The target is cofilin: MSRSGVAVADESMKAFNDLKLGKKYKFVLYGLNDSKTEIIVKETSDAQDYDAFLEKLPEDDCLYAVYDFEYEIGGNEGKRSKIIFYTWSPDTAPVRAKMVYASSKDALRRALNGVSTDIQGTDFSEVAYESVLDRVSKGAGSH

The starting antibody Fv, numbered sequentially along each chain: VH: QVQLQQSGPELVRPGVSVKISCKGSGYDLITSLIHWVKQSHAESLEWIGVIFPLLGKINYNQKFKDKATMTVDISSSTAYLELARLTSEDSAIYYCARTKLFAGSFAYWGQGTLVTVSS VL: DIVMTQTPKFLLVSAGDKVTITCKASQSILVTLTWYQQKPGQSPKLLIYYASSRYTGVPDRFTGSGYGTDFTFTISTVQAEDLAVYFCQQGSDKPYTFGGGTKVEIK

The two are predicted to dock like this:
Amino acid sequence: MSRSGVAVADESMKAFNDLKLGKKYKFVLYGLNDSKTEIIVKETSDAQDYDAFLEKLPEDDCLYAVYDFEYEIGGNEGKRSKIIFYTWSPDTAPVRAKMVYASSKDALRRALNGVSTDIQGTDFSEVAYESVLDRVSKGAGSH
Amino acid sequence: QVQLQQSGPELVRPGVSVKISCKGSGYDLITSLIHWVKQSHAESLEWIGVIFPLLGKINYNQKFKDKATMTVDISSSTAYLELARLTSEDSAIYYCARTKLFAGSFAYWGQGTLVTVSS
Amino acid sequence: DIVMTQTPKFLLVSAGDKVTITCKASQSILVTLTWYQQKPGQSPKLLIYYASSRYTGVPDRFTGSGYGTDFTFTISTVQAEDLAVYFCQQGSDKPYTFGGGTKVEIK
């Protein structure tokens, strides 16, 4: 149960499972519906380029996202992937939006099984490919 | 307060090029997606492309890739649209626009630049 | 390219009437649908984003709804100042594309 009382729409859970289990999407964007009562799917994409994801982040509003982040460790050691959860809350977003999204985060995050890394983004530098790569490749002592 | 100020109207002959400017204030051009849109008549809007200076990314609508060139000058906070080898089909109002809420939704528009191609 | 089919092309209405404009996308765009108003001699103005969310300062008489391929824009009680051309636009896939517009005139 979230502090805001916001529910997670069934389609939001389906989209996550399509990303995690079905490999149907590379990323999913989530937001609140108009009445602020449910977290719904805003967009899905199978675009493989991480920069395509960054282009979708609004400058003046909040959202949540999940990304199936693939990366390589140590040359020929093969590819790894981690599911990353983003809270996008830029400084230029309305204060009320920032408050509602912060208080609604736990409702969505707790429902998403298999997320390995949480990222809070307030500007593009915090969510840039190199920053995320550094987090997923070094943060838990991983190799 | 975001404002997009475009250069003034252009009256040009066929075959020449024109370069339209879009100067912004109240936002950081480096981290903005700047879009260009053509309006040929009251009910015809066409997306030309987008430039994202932070990532060095430029995407053109395929229809315009041989016509339009988008560039930016960070030091002056100005985006540019150059239109090459103009014909009468290029006569239109050209807008710069910025997203606010997601990449495909244009919350801020310049005032438009009328380009008239005449003999 | 995603084709946006907007109907009707023209409406002549009286002040106080309800205006309904529809937009159909040639493939699903979920909720990535924007509605603009363009008054004579002005730039387009964003009214509705994400199919149903009103932009800041937009009066309550303007509403949007829809999901997937079928979208509706409504002016519940049209006013003289609403004389404009209205456009839908999809933001799901590049190139972004616009509907053909609906000219609304008030008699």

Every structure and effect described here comes from a model's prediction, not from measurement.

Light G91, in CDR-L3, hydrogen-bonds through its backbone to target K56. What does G91E do?

Prediction: The variant is less likely to bind than the start, by the model, and is dropped. No reliable pose emerges, so the cause is uncertain, but there may be little room for a side chain here.

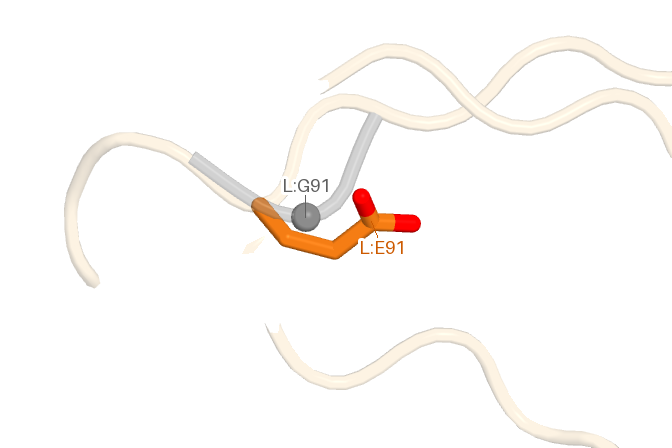
Light G91E, with no target residue near enough to draw; close-ups show old side chains gray, new ones orange and target residues blue. In every panel, a dashed line is a polar contact in that particular model; the description keeps to bonds found in a majority of the models.

Heavy K57, in CDR-H2, forms salt bridges with target D49 and D51. How does K57R compare?

Prediction: It strongly outperforms the start in silico and becomes the best design so far. Arginine keeps the D51 bridge and packing but loses D49, while heavy L33, V50 and F52 gain contacts with target F124, E55 and L54, respectively. Its broad, flat tip may seat the loop better against this acidic helix.

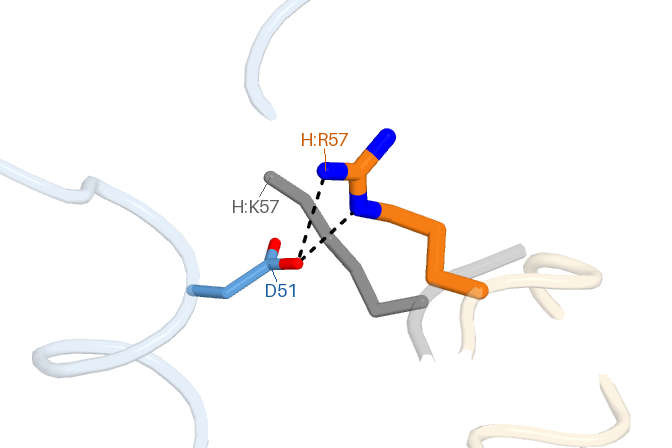
Heavy K57R beside target D51, with the old binder laid onto the new pose.

Heavy L55 now rests against target F124 and A128, while heavy K100 pairs backbone to backbone with target E59 and D60. What follows from L55Q/K100H?

Prediction: The pair is strongly disfavored by the calculation and is discarded. The model cannot place this variant confidently. Losing either a hydrophobic contact or a positive charge beside an acidic loop could be responsible.

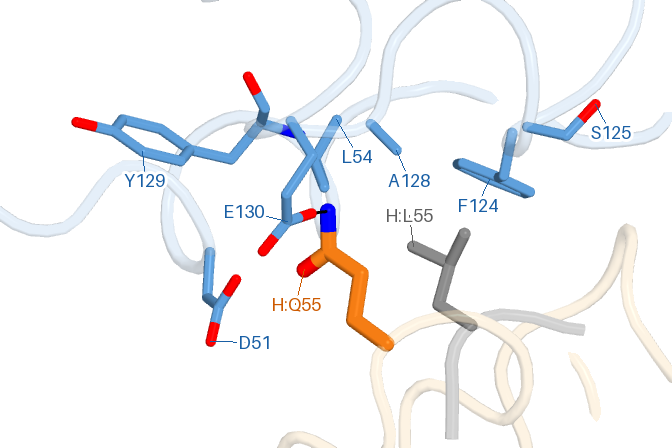
Heavy L55Q with target residues including D51, L54, F124 and A128.

Light Y50, in CDR-L2, lies against target K42. Does removing its hydroxyl with Y50F matter?

Prediction: The change is predicted to be highly deleterious and is not kept. Phenylalanine still meets K42, and although contacts shift elsewhere, they do not explain so large an effect.

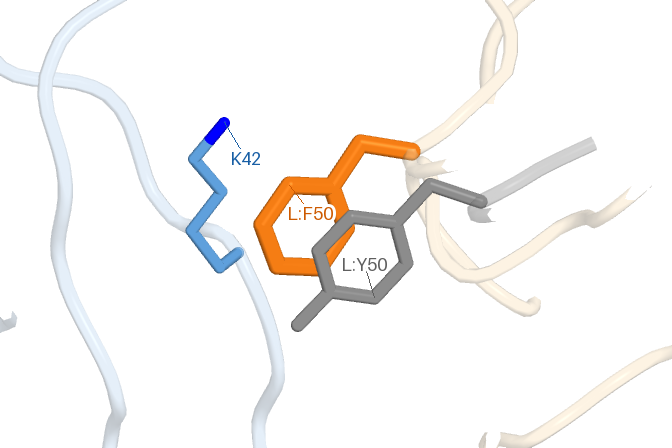
Light Y50F beside target K42.

The backbone of light S92, in CDR-L3, hydrogen-bonds to target K56. What happens with S92D?

Prediction: The variant underperforms the best design so far in silico and is set aside. The hydrogen bond survives, but aspartate sits near target E43, where like charges probably repel.

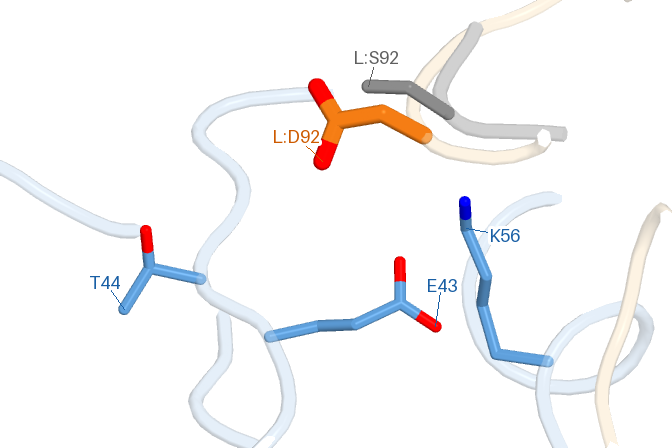
Light S92D with target E43, T44 and K56.

Heavy L33, in CDR-H1, touches target E55 and F124 and makes a backbone hydrogen bond to E59. How does L33F fare?

Prediction: By the model, it is far less likely to bind, so leucine stays. The ring reaches target L54, but heavy residues 32 and 33 lose their hydrogen bonds to E59, and heavy F52 loses its contacts with target L54 and E55. The added bulk probably crowds its neighbors.

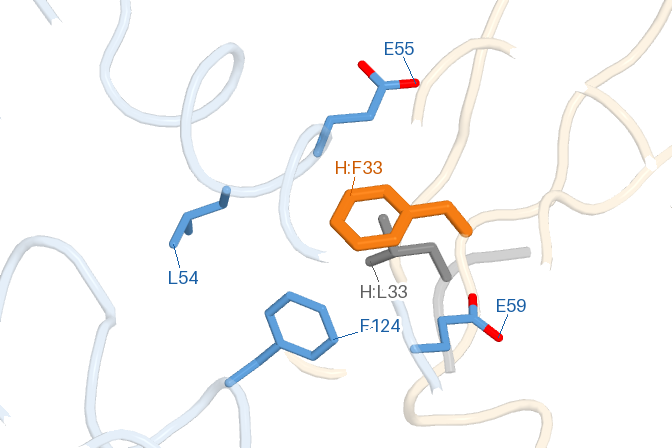
Heavy L33F with target L54, E55, E59 and F124.

Heavy I30 has no lasting target contact, and light K94 forms salt bridges with target D49 and E55. What comes of heavy I30R/light K94W?

Prediction: The calculation favors the pair, making this the best design so far. Arginine bridges to target D91, touches D123 and forms a backbone hydrogen bond with F124. Tryptophan trades the lysine's bridges for packing on target D51, A52 and E55. Either change could supply the gain.

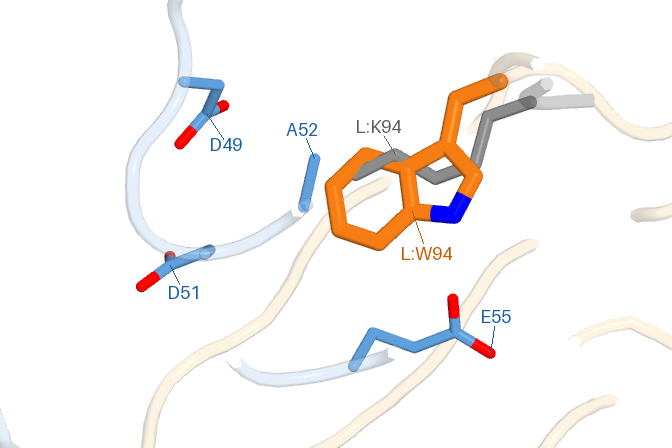
Light K94W with target D49, D51, A52 and E55.

Heavy L33 contacts target E55 and F124, and light W94 covers target D51, A52 and E55. What is the effect of heavy L33K/light W94K?

Prediction: The combination is predicted to be beneficial and becomes the best design so far. Heavy K33 bridges to target E59 and hydrogen-bonds to the backbone of E55 and L57. The restored light K94 bridges to E55, while heavy R30 loses its D123 and F124 contacts. Flexible, positive side chains plausibly suit this acidic patch, though neither change is tested alone.

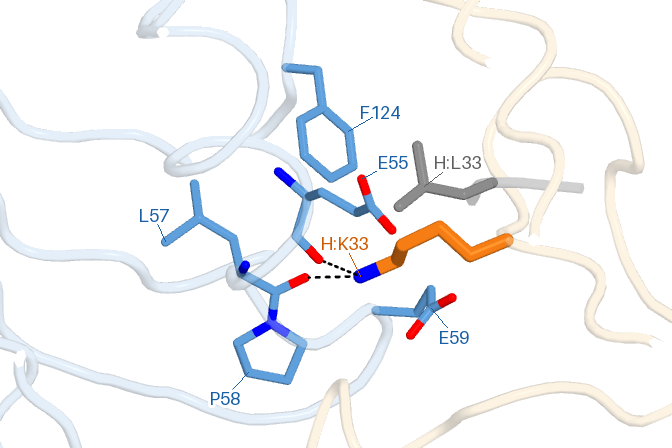
Heavy L33K with target E55, L57, P58, E59 and F124.

Heavy F102, in CDR-H3, only grazes target E43 and P58, and light S53 hydrogen-bonds to target D34. Where does heavy F102L/light S53T lead?

Prediction: This variant underperforms badly in silico and is dropped. Leucine grazes E43, and threonine touches D34 without the hydrogen bond. Heavy K33 and K100 lose their bridges to target E59 and D60, suggesting that the disturbance spreads.

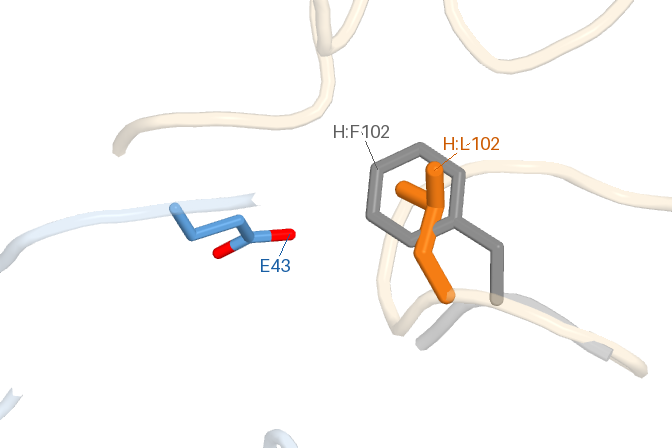
Heavy F102L beside target E43.

Heavy T99 hydrogen-bonds to target E59, and light K94 bridges to target E55. How does the chemically conservative heavy T99S/light K94R do?

Prediction: It is disfavored by the calculation and is not kept. Arginine bridges to both D49 and E55 of the target, but the pose shifts, serine scarcely reaches E59, and heavy K33 loses its hold there. The new contacts apparently cannot make up for those lost.

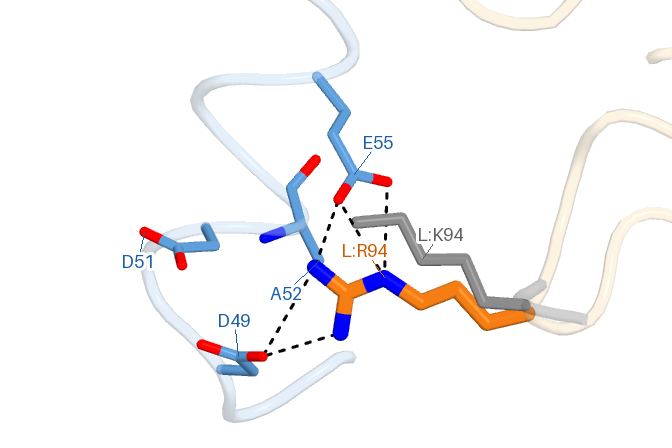
Light K94R with target D49, D51, A52 and E55, the old binder laid onto the new pose.

Heavy T31 brushes target E59 and F124, while light S92 keeps its backbone bond to target K56. What about heavy T31Y/light S92D?

Prediction: The model rates this variant much less likely to bind, and it is discarded. Tyrosine adds no firm contact, aspartate again approaches target E43, and the heavy K33 and K100 bridges disappear. Charge repulsion probably contributes, as with S92D alone.

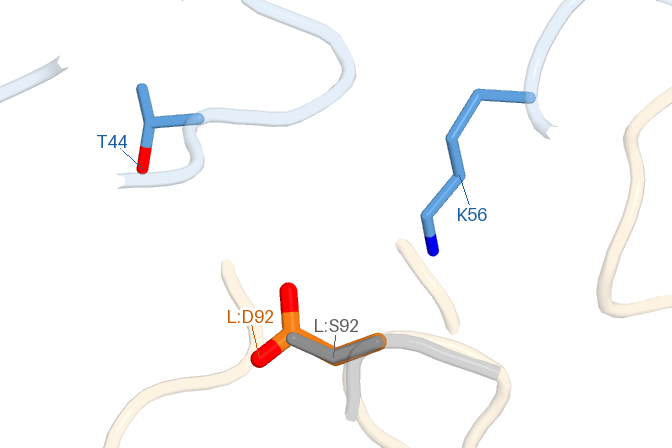
Light S92D with target T44 and K56.

Heavy R57 now bridges to target D49 and E55, while light Y50 lies against target K42 and hydrogen-bonds to E43. What does heavy R57F/light Y50G bring?

Prediction: The pair is predicted to be deleterious and is set aside. Phenylalanine packs against target D51, A52 and E55 but cannot form salt bridges, and glycine has no stable target contact.

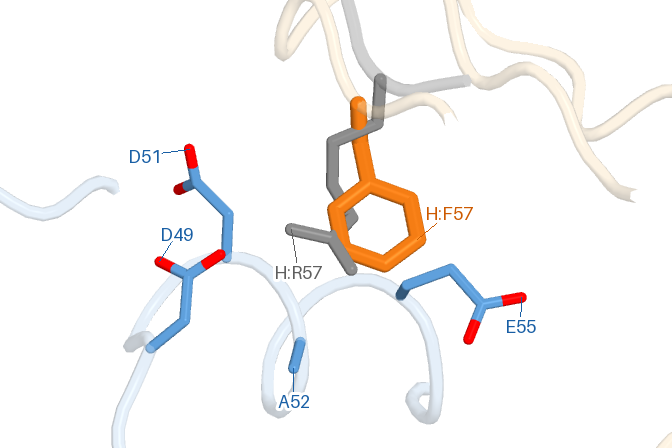
Heavy R57F with target D49, D51, A52 and E55.

With light Y50 still engaging target K42 and E43, what does Y50G do alone?

Prediction: The calculation strongly disfavors it, so tyrosine stays. Both contacts vanish, and CDR-H3 loses interactions with target E59 and D60, suggesting that tyrosine also supports that loop. Since the variant including heavy R57F suffers less, a flat side chain at heavy 57 may be useful even without charge.

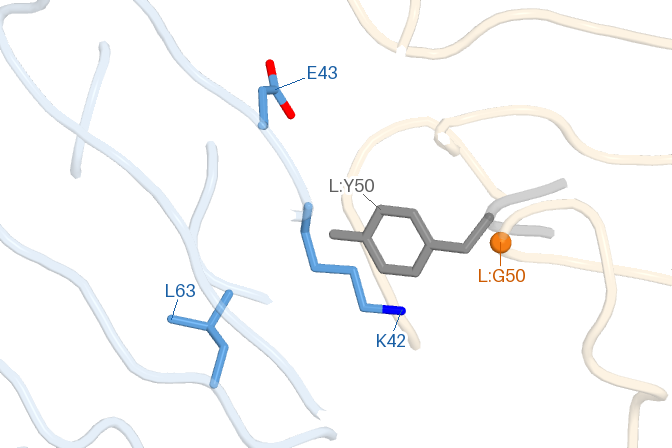
Light Y50G with target K42, E43 and L63.

Heavy A103, in CDR-H3, sits against target K56. What results from A103I?

Prediction: It underperforms sharply in silico and is dropped. Isoleucine also reaches target E55, but light G91 loses its hydrogen bond to K56 and heavy L101 leaves target D60. The branched side chain is probably too large for this space.

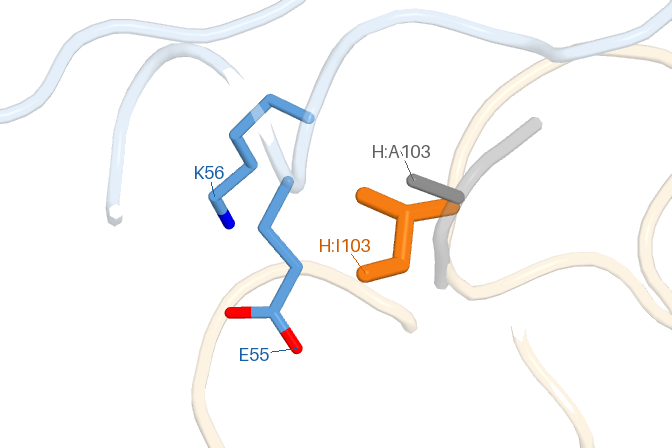
Heavy A103I with target E55 and K56.

Heavy Y108 skims target D60, and light Y50 meets target K42 and E43. How does heavy Y108R/light Y50W compare?

Prediction: The variant is less likely to bind, by the model, and is not kept. Arginine finds no steady partner on the target. Tryptophan preserves the K42 packing but not the E43 hydrogen bond, consistent with a role for the tyrosine hydroxyl.

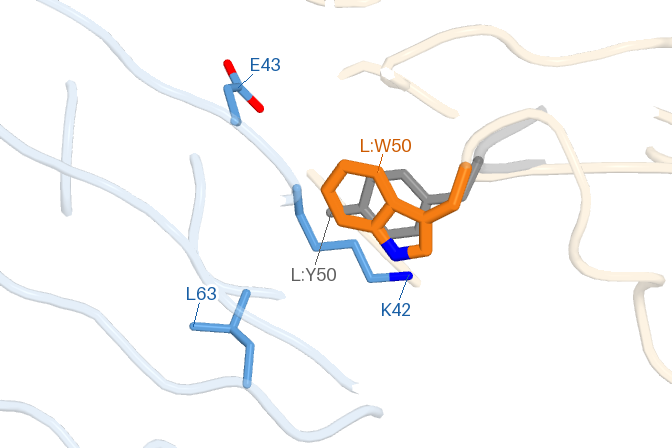
Light Y50W with target K42, E43 and L63.

Heavy L101 lies against target D60 and D61, and light S52 hydrogen-bonds to target D34. What happens with heavy L101G/light S52D?

Prediction: A large deleterious effect is predicted, and the pair is discarded. Both new residues make only glancing contact, and heavy K100 loses its backbone bond to target E59. Glycine may loosen CDR-H3, while aspartate is a poor partner for the acidic D34.

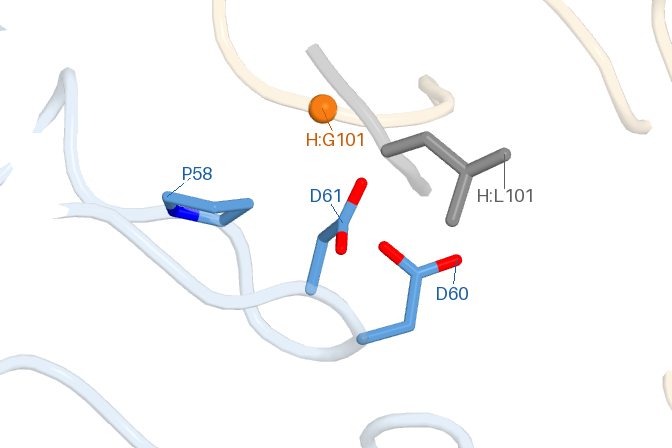
Heavy L101G with target P58, D60 and D61.

The best design overall carries heavy I30R/L33K/K57R. It has a confidently modelled interface and far outperforms the start in silico: VH: QVQLQQSGPELVRPGVSVKISCKGSGYDLRTSKIHWVKQSHAESLEWIGVIFPLLGRINYNQKFKDKATMTVDISSSTAYLELARLTSEDSAIYYCARTKLFAGSFAYWGQGTLVTVSS VL: DIVMTQTPKFLLVSAGDKVTITCKASQSILVTLTWYQQKPGQSPKLLIYYASSRYTGVPDRFTGSGYGTDFTFTISTVQAEDLAVYFCQQGSDKPYTFGGGTKVEIK

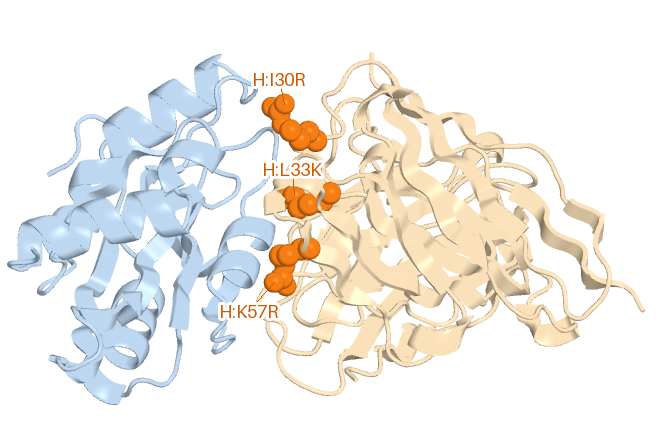
The final complex, with cofilin pale blue, the binder pale orange and the side chains that differ from the start as orange spheres.

The predictions favor long, positive side chains facing cofilin's acidic stretch from D49 to D61. Heavy R57 engages target D49 and E55, light K94 engages E55, and heavy K33 and K100 hold E59 and D60, supported by heavy T99 and L101. Heavy K57R is the only gain isolated by a single change; heavy R30 has no firm contact in the final interface, so its role is uncertain.

Hydrophobic heavy F52, L54 and L55 cover the target's surface around L54 and F124. The calculations prefer tyrosine at light 50 against target K42 and E43, and designs that keep light S52 and S53 beside D34. Around target K56, they favor small residues at heavy 103 and light 91 and 92. They disfavor acidic side chains at those two light positions, an aromatic ring at heavy 33, and changes that add a contact while loosening the hold on target E59 and D60.